Q: How does a nanobody hold on to a helical surface where greasy side chains lie among charged ones, many of them glutamates? The target is MJ0125, a putative RNase from Methanocaldococcus jannaschii.

Target sequence: MPKRDIKAFLYDILSYMDDIINFTKDMDYEEFINNKAIKYAVIRCLEVIGEAVKKIPKDIREKYPHIPFKELAGMRDKLIHQYFGVDYLTVWETAKYEIPEIKKEFEKIIKDLEEK

Starting nanobody: DVQLVESGGGLVQPGGSLRLSCAASGFTNNLGAMGWFRQAPGKEREFIGAIRLKRGRTYYADSEQGRFTISRDNSKNTLYLQMNSLRPEDTAVYYCAKGLLSISPLRDPNDYLYWGQGTLVTVSS

Predicted structure:
């Protein structure tokens, strides 16, 4: 996959991560769980991020073993249980506390691609 | 690279206690979770418990009856498993594992990317 096409996928991922950060800004878990619109928006962003991550070539993913590519790619199947619905606490922990750190790692990938 | 090294295994009498350590190195952020698993001869790898690293929240297998406690040191470089009231059926190789994102099921060994070599615990009189 050309570097230009890879950067497009990375920028899409960053955009959804920014959305998640904005949706959960100045919010605690009680506010989150009681806001149906925000819960659904965050879940949708996580799902789309997971699909986009699948488009990143294996050789790129292998250069950044500290980035949770496999876990991100599988988010939809991990978040939604057939019998119990959505694990909202896990959604919250990932969205509020982990996505901001992961975004920084994706920004580093883009910077590396631009410098080469 | 992330490296996990277990230690503290050994021979212990029934009713005894043992503290396992897992030294983690080569990782620069506090994402994901660390877990303890064990595998007895001829058995599948069994989830014991895990800790989500960012917030420090612990989770234990439903079968756990309060005999085992997961904790971390102040540096957060070492994960511990305190095992009390040990029984012969606790005999197994104990593994430390690390996942890179908390969203993955904590119980599923296939979602942990890094594994230690294991440390043998034998409970026998």
């Amino acid at each position: 996959m050309p570097k230009r096409d890879i950067k497009a996928f990375l920028y899409d991922i960053l955009s959804y991560m920014d959305d998640i950060i904005n949706f959960t800004k100045d919010m605690d878990y009680e506010e989150f769980i009681n806001n149906k619109a925000i819960k659904y928006a965050v879940i949708r962003c996580l799902e789309v991020i997971g699909e986009a991550v699948k488009k990143i070539p294996k050789d790129i993913r292998e250069k950044y073993p500290h980035i949770p590519f496999k876990e991100l790619a599988g988010m939809r199947d991990k978040l939604i249980h057939q019998y119990f619905g959505v694990d909202y606490l896990t959604v919250w922990e990932t969205a509020k506390y982990e996505i901001p750190e992961i975004k920084k790692e994706f920004e580093k990938i883009i910077k590396d691609l631009e410098e080469k | 690279d992330v490296q996990l090294v277990e230690s503290g295994g050994g021979l212990v009498q029934p009713g005894g206690s043992l503290r396992l350590s897992c030294a983690a190195s080569g990782f620069t952020n506090n994402l994901g979770a660390m877990g303890w698993f064990r595998q007895a001869p001829g058995k599948e790898r069994e989830f014991i418990g895990a800790i989500r690293l960012k917030r420090g929240r612990t989770y234990y297998a439903d079968s756990e009856q309060g005999r085992f406690t997961i904790s971390r040191d102040n540096s957060k470089n070492t994960l511990y498993l305190q095992m009390n009231s040990l029984r012969p059926e606790d005999t197994a190789v104990y593994y430390c594992a690390k996942g890179l994102l908390s969203i993955s099921p904590l119980r599923d060994p296939n979602d942990y990317l890094y594994w230690g070599q294991g440390t043998l615990v034998t409970v026998s009189s």

A: It has to cover nonpolar surface without stranding charges away from water. Every structure and binding change here is a computational prediction, not an observation. Each round is compared with the reference, the best design so far. Substitutions are always in the binder, and numbering is sequential along each chain, with no antibody scheme.

Q: Round 1 makes S102R+I103F+L113D, all in CDR3. What happens?

A: The starting nanobody cannot be placed reliably on the target, so the old contacts are unknown. The combination is predicted to be probably harmful. The variant's placement is uncertain too, leaving no contacts to explain why. The start remains the reference.

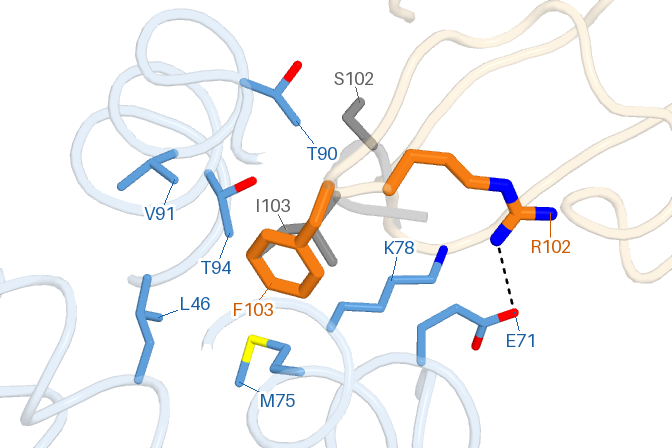
I103F and S102R, with old side chains in gray, new ones in orange, and target residues including Glu71, Met75 and Thr94 in blue. Here and below, any dashes link polar atoms that lie close in one sampled model; the discussion ignores those that don't recur across predictions.

Q: Round 2 spans CDR2 and CDR3 with R55S+S102A+S104N. How does it fare?

A: Again the old residues have no contacts to go by. The result is a large predicted gain, and this becomes the reference, now with a well-defined binding mode. Binder Ser55 hydrogen-bonds to target Glu93 and lies against Tyr97. Binder Ala102 grazes target Thr90, Thr94 and Glu98, while binder Asn104 hydrogen-bonds to target Asp87 and touches Thr90. A small hydroxyl may fit position 55 better than a long arginine, but the three substitutions share the credit.

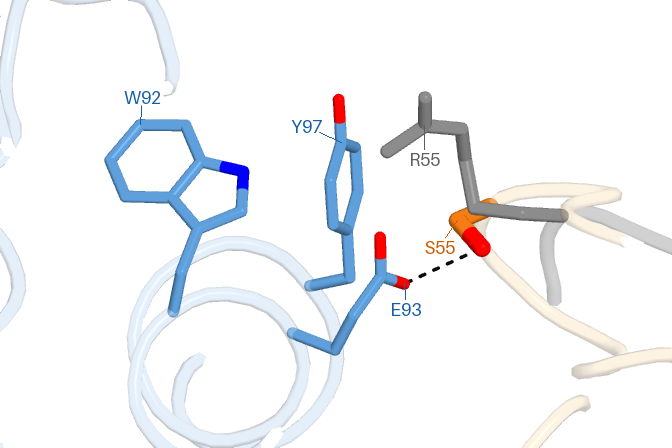
R55S beside target Trp92, Glu93 and Tyr97.

Q: What about R57K+L101R in round 3?

A: In CDR2, Arg57 forms a salt bridge with target Glu93 and leans on Leu89. In CDR3, Leu101 nestles among target Pro68, Glu71, Leu72 and Glu98. The pair is predicted to weaken binding greatly and is dropped. No dependable complex remains. A charge at 101 may be costly against proline and leucine despite the nearby glutamates, though the shorter lysine at 57 could contribute.

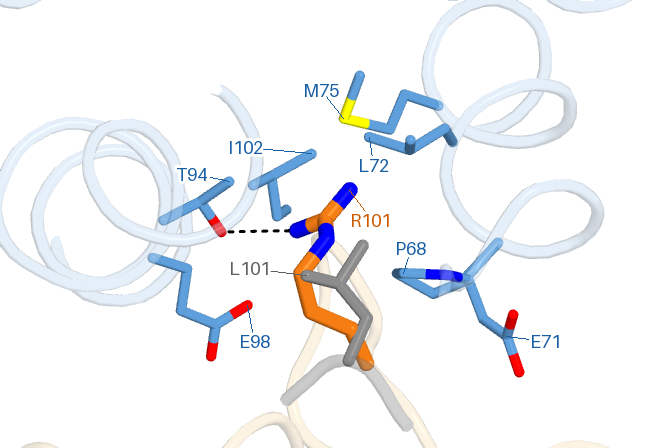
L101R among target Pro68, Glu71, Leu72 and Glu98.

Q: And round 4, K54Y+G99N+A102S?

A: Lys54 in CDR2 rests on target Tyr97 and pairs with Glu101. In CDR3, Gly99 has no lasting contact and Ala102 only faint ones. The set is predicted to be harmless but no help, so the reference stays. Binder Tyr54 keeps the contact with target Tyr97 without the salt bridge, binder Asn99 remains unengaged, and binder Ser102 hydrogen-bonds to target Glu98 through both backbone and side chain. The new bonds may offset the missing charge pair.

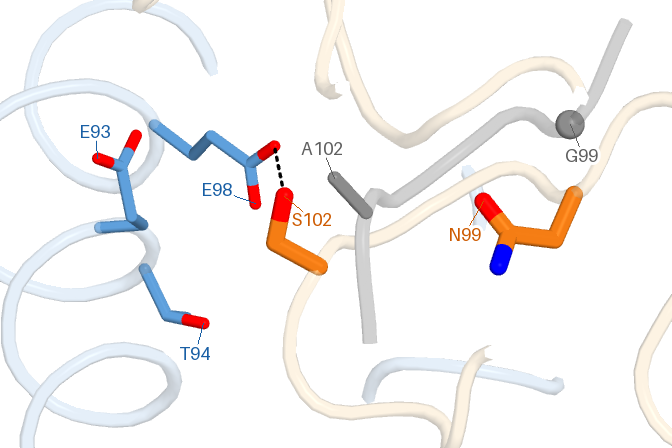
A102S and G99N with target Glu93, Thr94 and Glu98.

Q: Round 5 is G26H+Y59I. Do those positions reach the target?

A: Gly26 in CDR1 makes no consistent contact, while Tyr59 in CDR2 lies against target Leu89. The pair is predicted to impair binding and is not kept. Neither new side chain holds a contact, and the nanobody shifts. Isoleucine may lack the reach of the aromatic ring, although replacing a flexible glycine could also disturb CDR1.

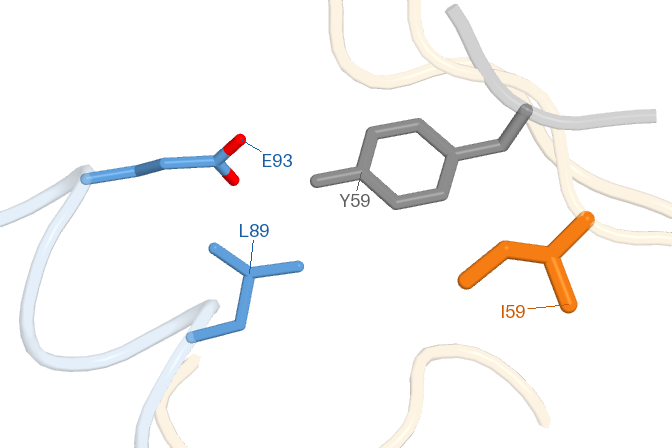
Y59I near target Leu89 and Glu93.

Q: Round 6 alters all three CDRs with T28K+S55M+N104Q. What follows?

A: Binder Thr28 brushes target His66 and Glu105, while binder Ser55 and Asn104 hydrogen-bond to target Glu93 and Asp87, respectively. This is a predicted loss, and the reference holds. Lys28 still only skims target His66. Met55 touches target Glu93 and Tyr97 without the hydrogen bond, and Gln104 leaves target Asp87 for Lys78. Losing those short polar links to carboxylates is a plausible cause.

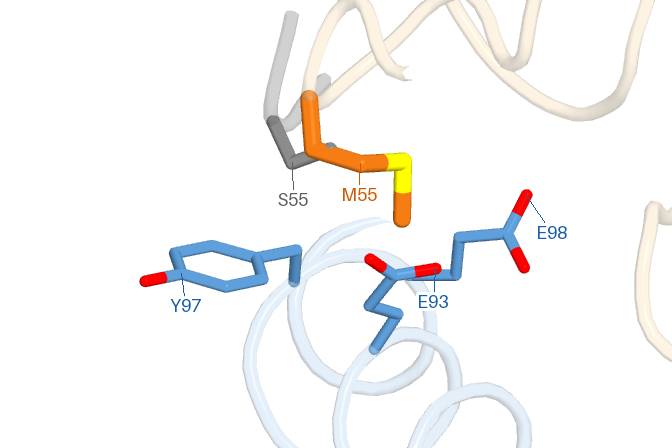
S55M beside target Glu93, Tyr97 and Glu98.

Q: What does L101I+I103F do in round 7?

A: Binder Leu101 occupies its patch around target Leu72, and binder Ile103 touches target Glu71 and Lys78. Predicted binding is essentially unchanged, so neither substitution is carried forward. Ile101 keeps target Glu71, Leu72 and Glu98 but not Pro68, and Phe103 has the same partners as its predecessor. These positions seem to accept some variation in hydrophobic shape.

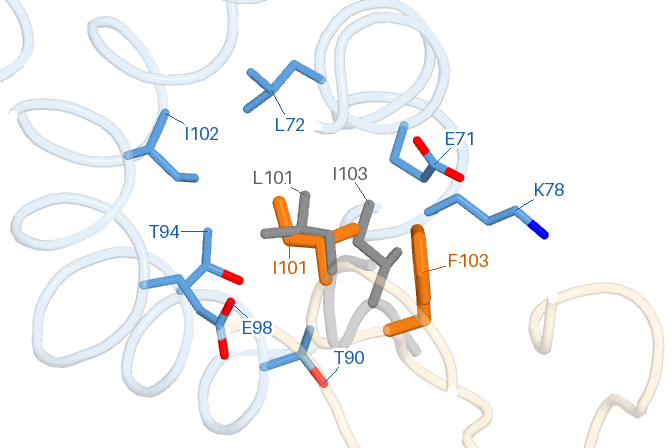
L101I and I103F with target Glu71, Leu72, Lys78 and Glu98.

Q: Round 8 brings K54H+L101K. How does that compare?

A: Binder Lys54 supplies the salt bridge to target Glu101, and binder Leu101 covers target Pro68 and Leu72. A large predicted loss follows, leaving the reference in place. The nanobody no longer settles into a credible position. As in round 3, a positive charge replaces Leu101, which suggests that this spot needs a nonpolar side chain, though neither round changes it alone.

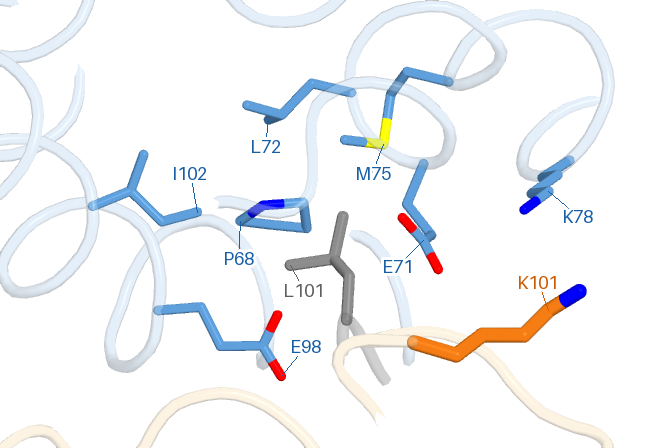
L101K among target Pro68, Glu71, Leu72 and Met75.

Q: And N29Y+K54Q+S55R in round 9?

A: Asn29 in CDR1 hydrogen-bonds to target Glu105. Binder Lys54 and Ser55 both touch target Tyr97 and engage its neighbors Glu101 and Glu93, respectively. The trio is predicted to be harmful and is set aside. In a shifted complex, binder Tyr29 keeps the bond to target Glu105 and also meets His66 and Pro68. Gln54 loses the salt bridge, and Arg55 hydrogen-bonds to target Tyr97 instead of Glu93. The CDR2 losses may outweigh the added CDR1 contact.

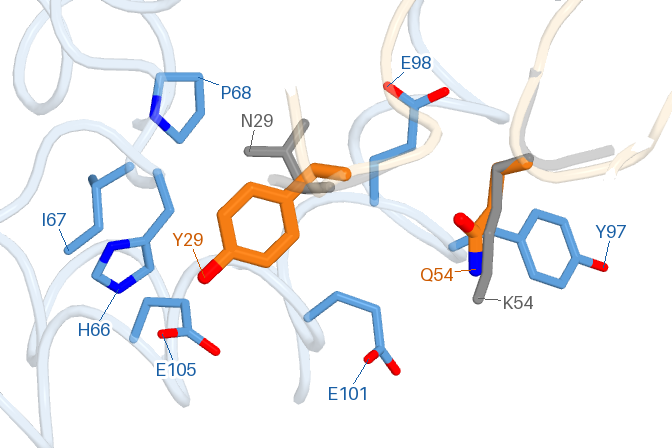
N29Y and K54Q near target His66, Tyr97, Glu101 and Glu105, with the old binder laid onto the new pose.

Q: Round 10 is a single substitution, L31Y. What is its effect?

A: Leu31 in CDR1 sits against target Pro68, Glu98, Glu101 and Ile102. Tyrosine is predicted to be roughly neutral, and the reference keeps leucine. The ring meets the same residues, but the nanobody moves: binder Thr28 gains hydrogen bonds to the target backbone at Pro65 and His66, while binder Asn29 loses its bond to target Glu105. The extra bulk appears to be absorbed by trading contacts.

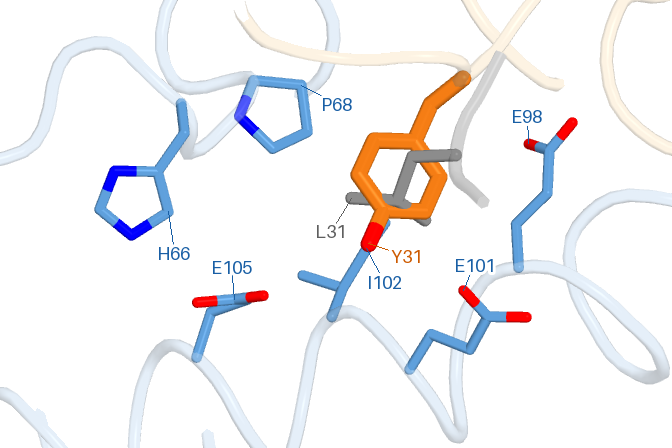
L31Y against target Pro68, Glu98, Glu101 and Ile102.

Q: What about K54R in round 11?

A: Binder Lys54 lies along target Tyr97 and pairs with Glu101. Arginine is predicted to weaken binding, so lysine stays. The new side chain retains both interactions, so its own contacts do not explain the result. Rearrangement elsewhere may matter, since binder Leu31 loses touch with target Glu101 and binder Leu100 with target Pro68, although other contacts form.

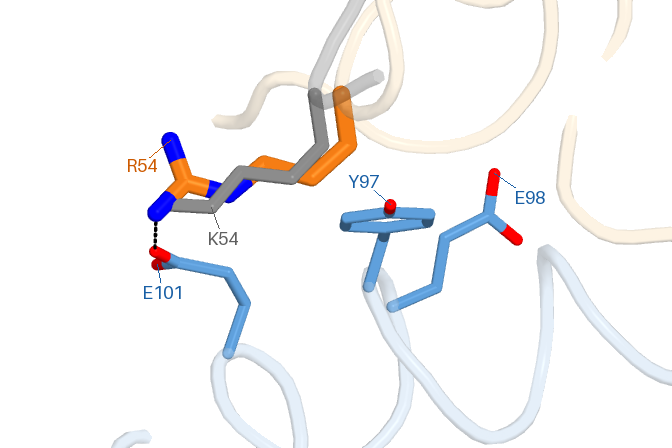
K54R beside target Tyr97, Glu98 and Glu101.

Q: Round 12 combines R52Y+A102S. Where does that lead?

A: Arg52 in CDR2 hydrogen-bonds to target Thr90 and touches Glu93, while binder Ala102 makes only glancing contact. The pair is predicted to strengthen binding and becomes the reference. Tyr52 lies against target Leu89 and Glu93. Ser102, the starting residue restored, touches target Glu93 and again hydrogen-bonds to Glu98. A ring may suit the leucine surface better than arginine does, but this round cannot separate that from the serine's contribution.

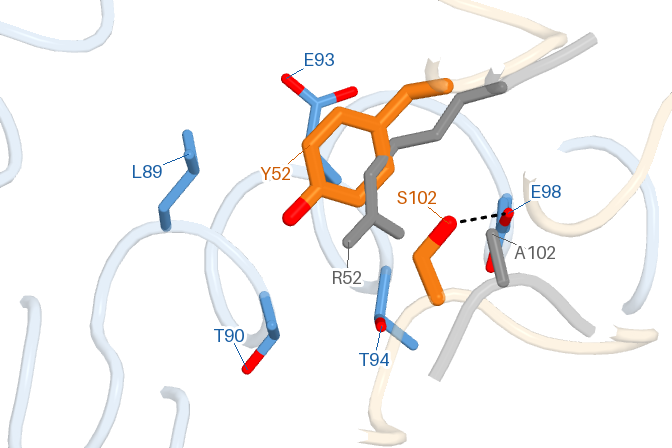
A102S and R52Y with target Leu89, Glu93 and Glu98.

Q: Round 13, Y52F, removes that ring's hydroxyl. Does it matter?

A: Binder Tyr52 is in contact with target Leu89 and Glu93. The substitution is predicted to improve binding, giving a new reference. Phe52 keeps both partners, and here the effect belongs to one change. The ring probably provides the useful contact, while the hydroxyl may have to shed water without earning a hydrogen bond in return.

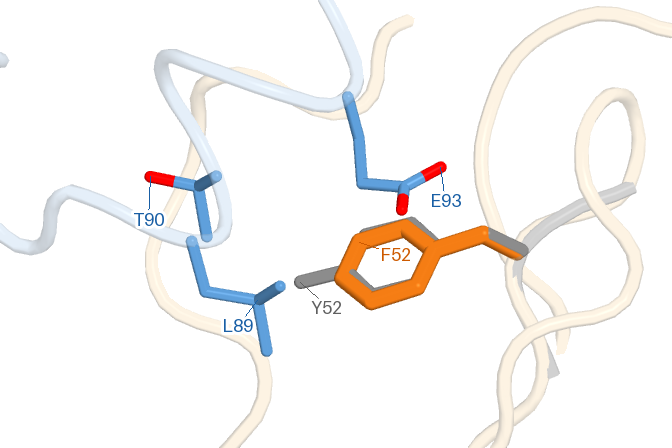
Y52F against target Leu89, Thr90 and Glu93.

Q: How does round 14, I103L+L113P, turn out?

A: In the current reference, binder Ile103 sits among target Met75, Leu79, Val91 and Thr94, with backbone hydrogen bonds to Thr90 and Thr94. Binder Leu113 just reaches target Glu71. There is a slight predicted gain, and both substitutions are carried forward. Leu103 keeps those neighbors and trades the hydrogen bond to target Thr90 for close packing, while Pro113 stays peripheral. Leucine may fit the hydrophobic patch a little better, or proline may stiffen CDR3.

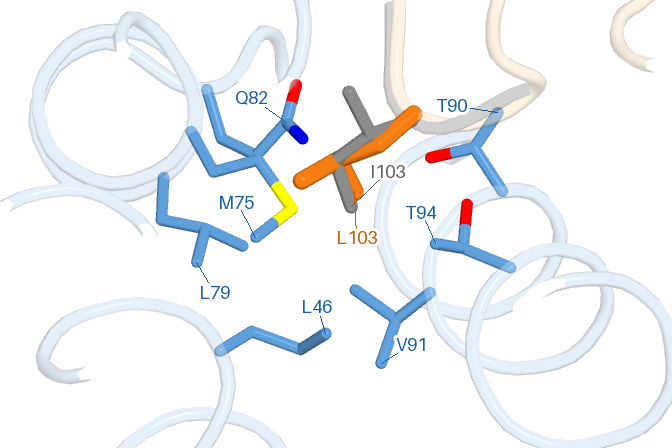
I103L among target Met75, Leu79, Thr90, Val91 and Thr94.

Q: And S102L+L103Q in round 15?

A: Binder Ser102 hydrogen-bonds to target Glu98, and binder Leu103 covers the patch just described. The pair is predicted to be slightly harmful and is not adopted. Leu102 takes over target Met75, Leu79, Thr90 and Val91, leaving binder Gln103 only a backbone hydrogen bond to target Thr90. The serine's bonds disappear, as does a salt bridge from binder Asp111 to target Lys78. The loop apparently rearranges to keep a leucine on the patch, which may limit the cost.

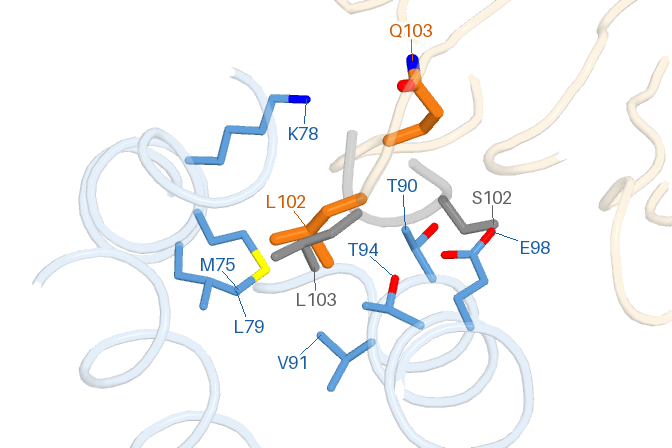
S102L and L103Q with target Met75, Lys78, Leu79 and Glu98.

Q: Which design is best overall?

A: The one from round 14, which differs from the start by R52F+R55S+I103L+S104N+L113P. It is predicted to bind far better, through a confidently modelled interface.

Final sequence: DVQLVESGGGLVQPGGSLRLSCAASGFTNNLGAMGWFRQAPGKEREFIGAIFLKSGRTYYADSEQGRFTISRDNSKNTLYLQMNSLRPEDTAVYYCAKGLLSLNPLRDPNDYPYWGQGTLVTVSS

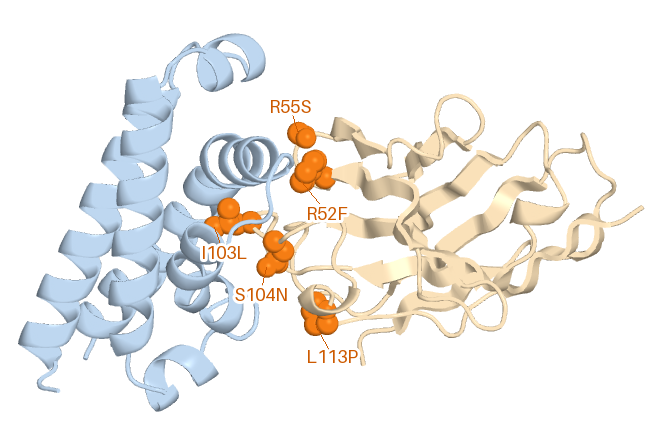
The whole final complex, with the target in pale blue, the binder in pale orange, and side chains that differ from the start as orange spheres.

Q: So what does this target want from a binder?

A: The predictions favor a hydrophobic CDR3 center, with Leu101 against target Leu72 and Met75, and binder Leu103 against target Met75, Leu79 and Val91. Between the two leucines, a serine at 102 can hydrogen-bond to target Glu98. In CDR1, leucine or tyrosine at 31 covers target Pro68 and Ile102.

In CDR2, they favor rings at 52 and 59 against target Leu89, with phenylalanine preferred to tyrosine at 52. Binder Ser55 and Arg57 engage target Glu93, and binder Lys54 pairs with target Glu101.

They argue against arginine at 54 and, from combined substitutions only, against long side chains at 55, losing the ring at 59 and, above all, a positive charge at 101. Acidic as this surface is, the favored designs keep those central CDR3 anchors nonpolar.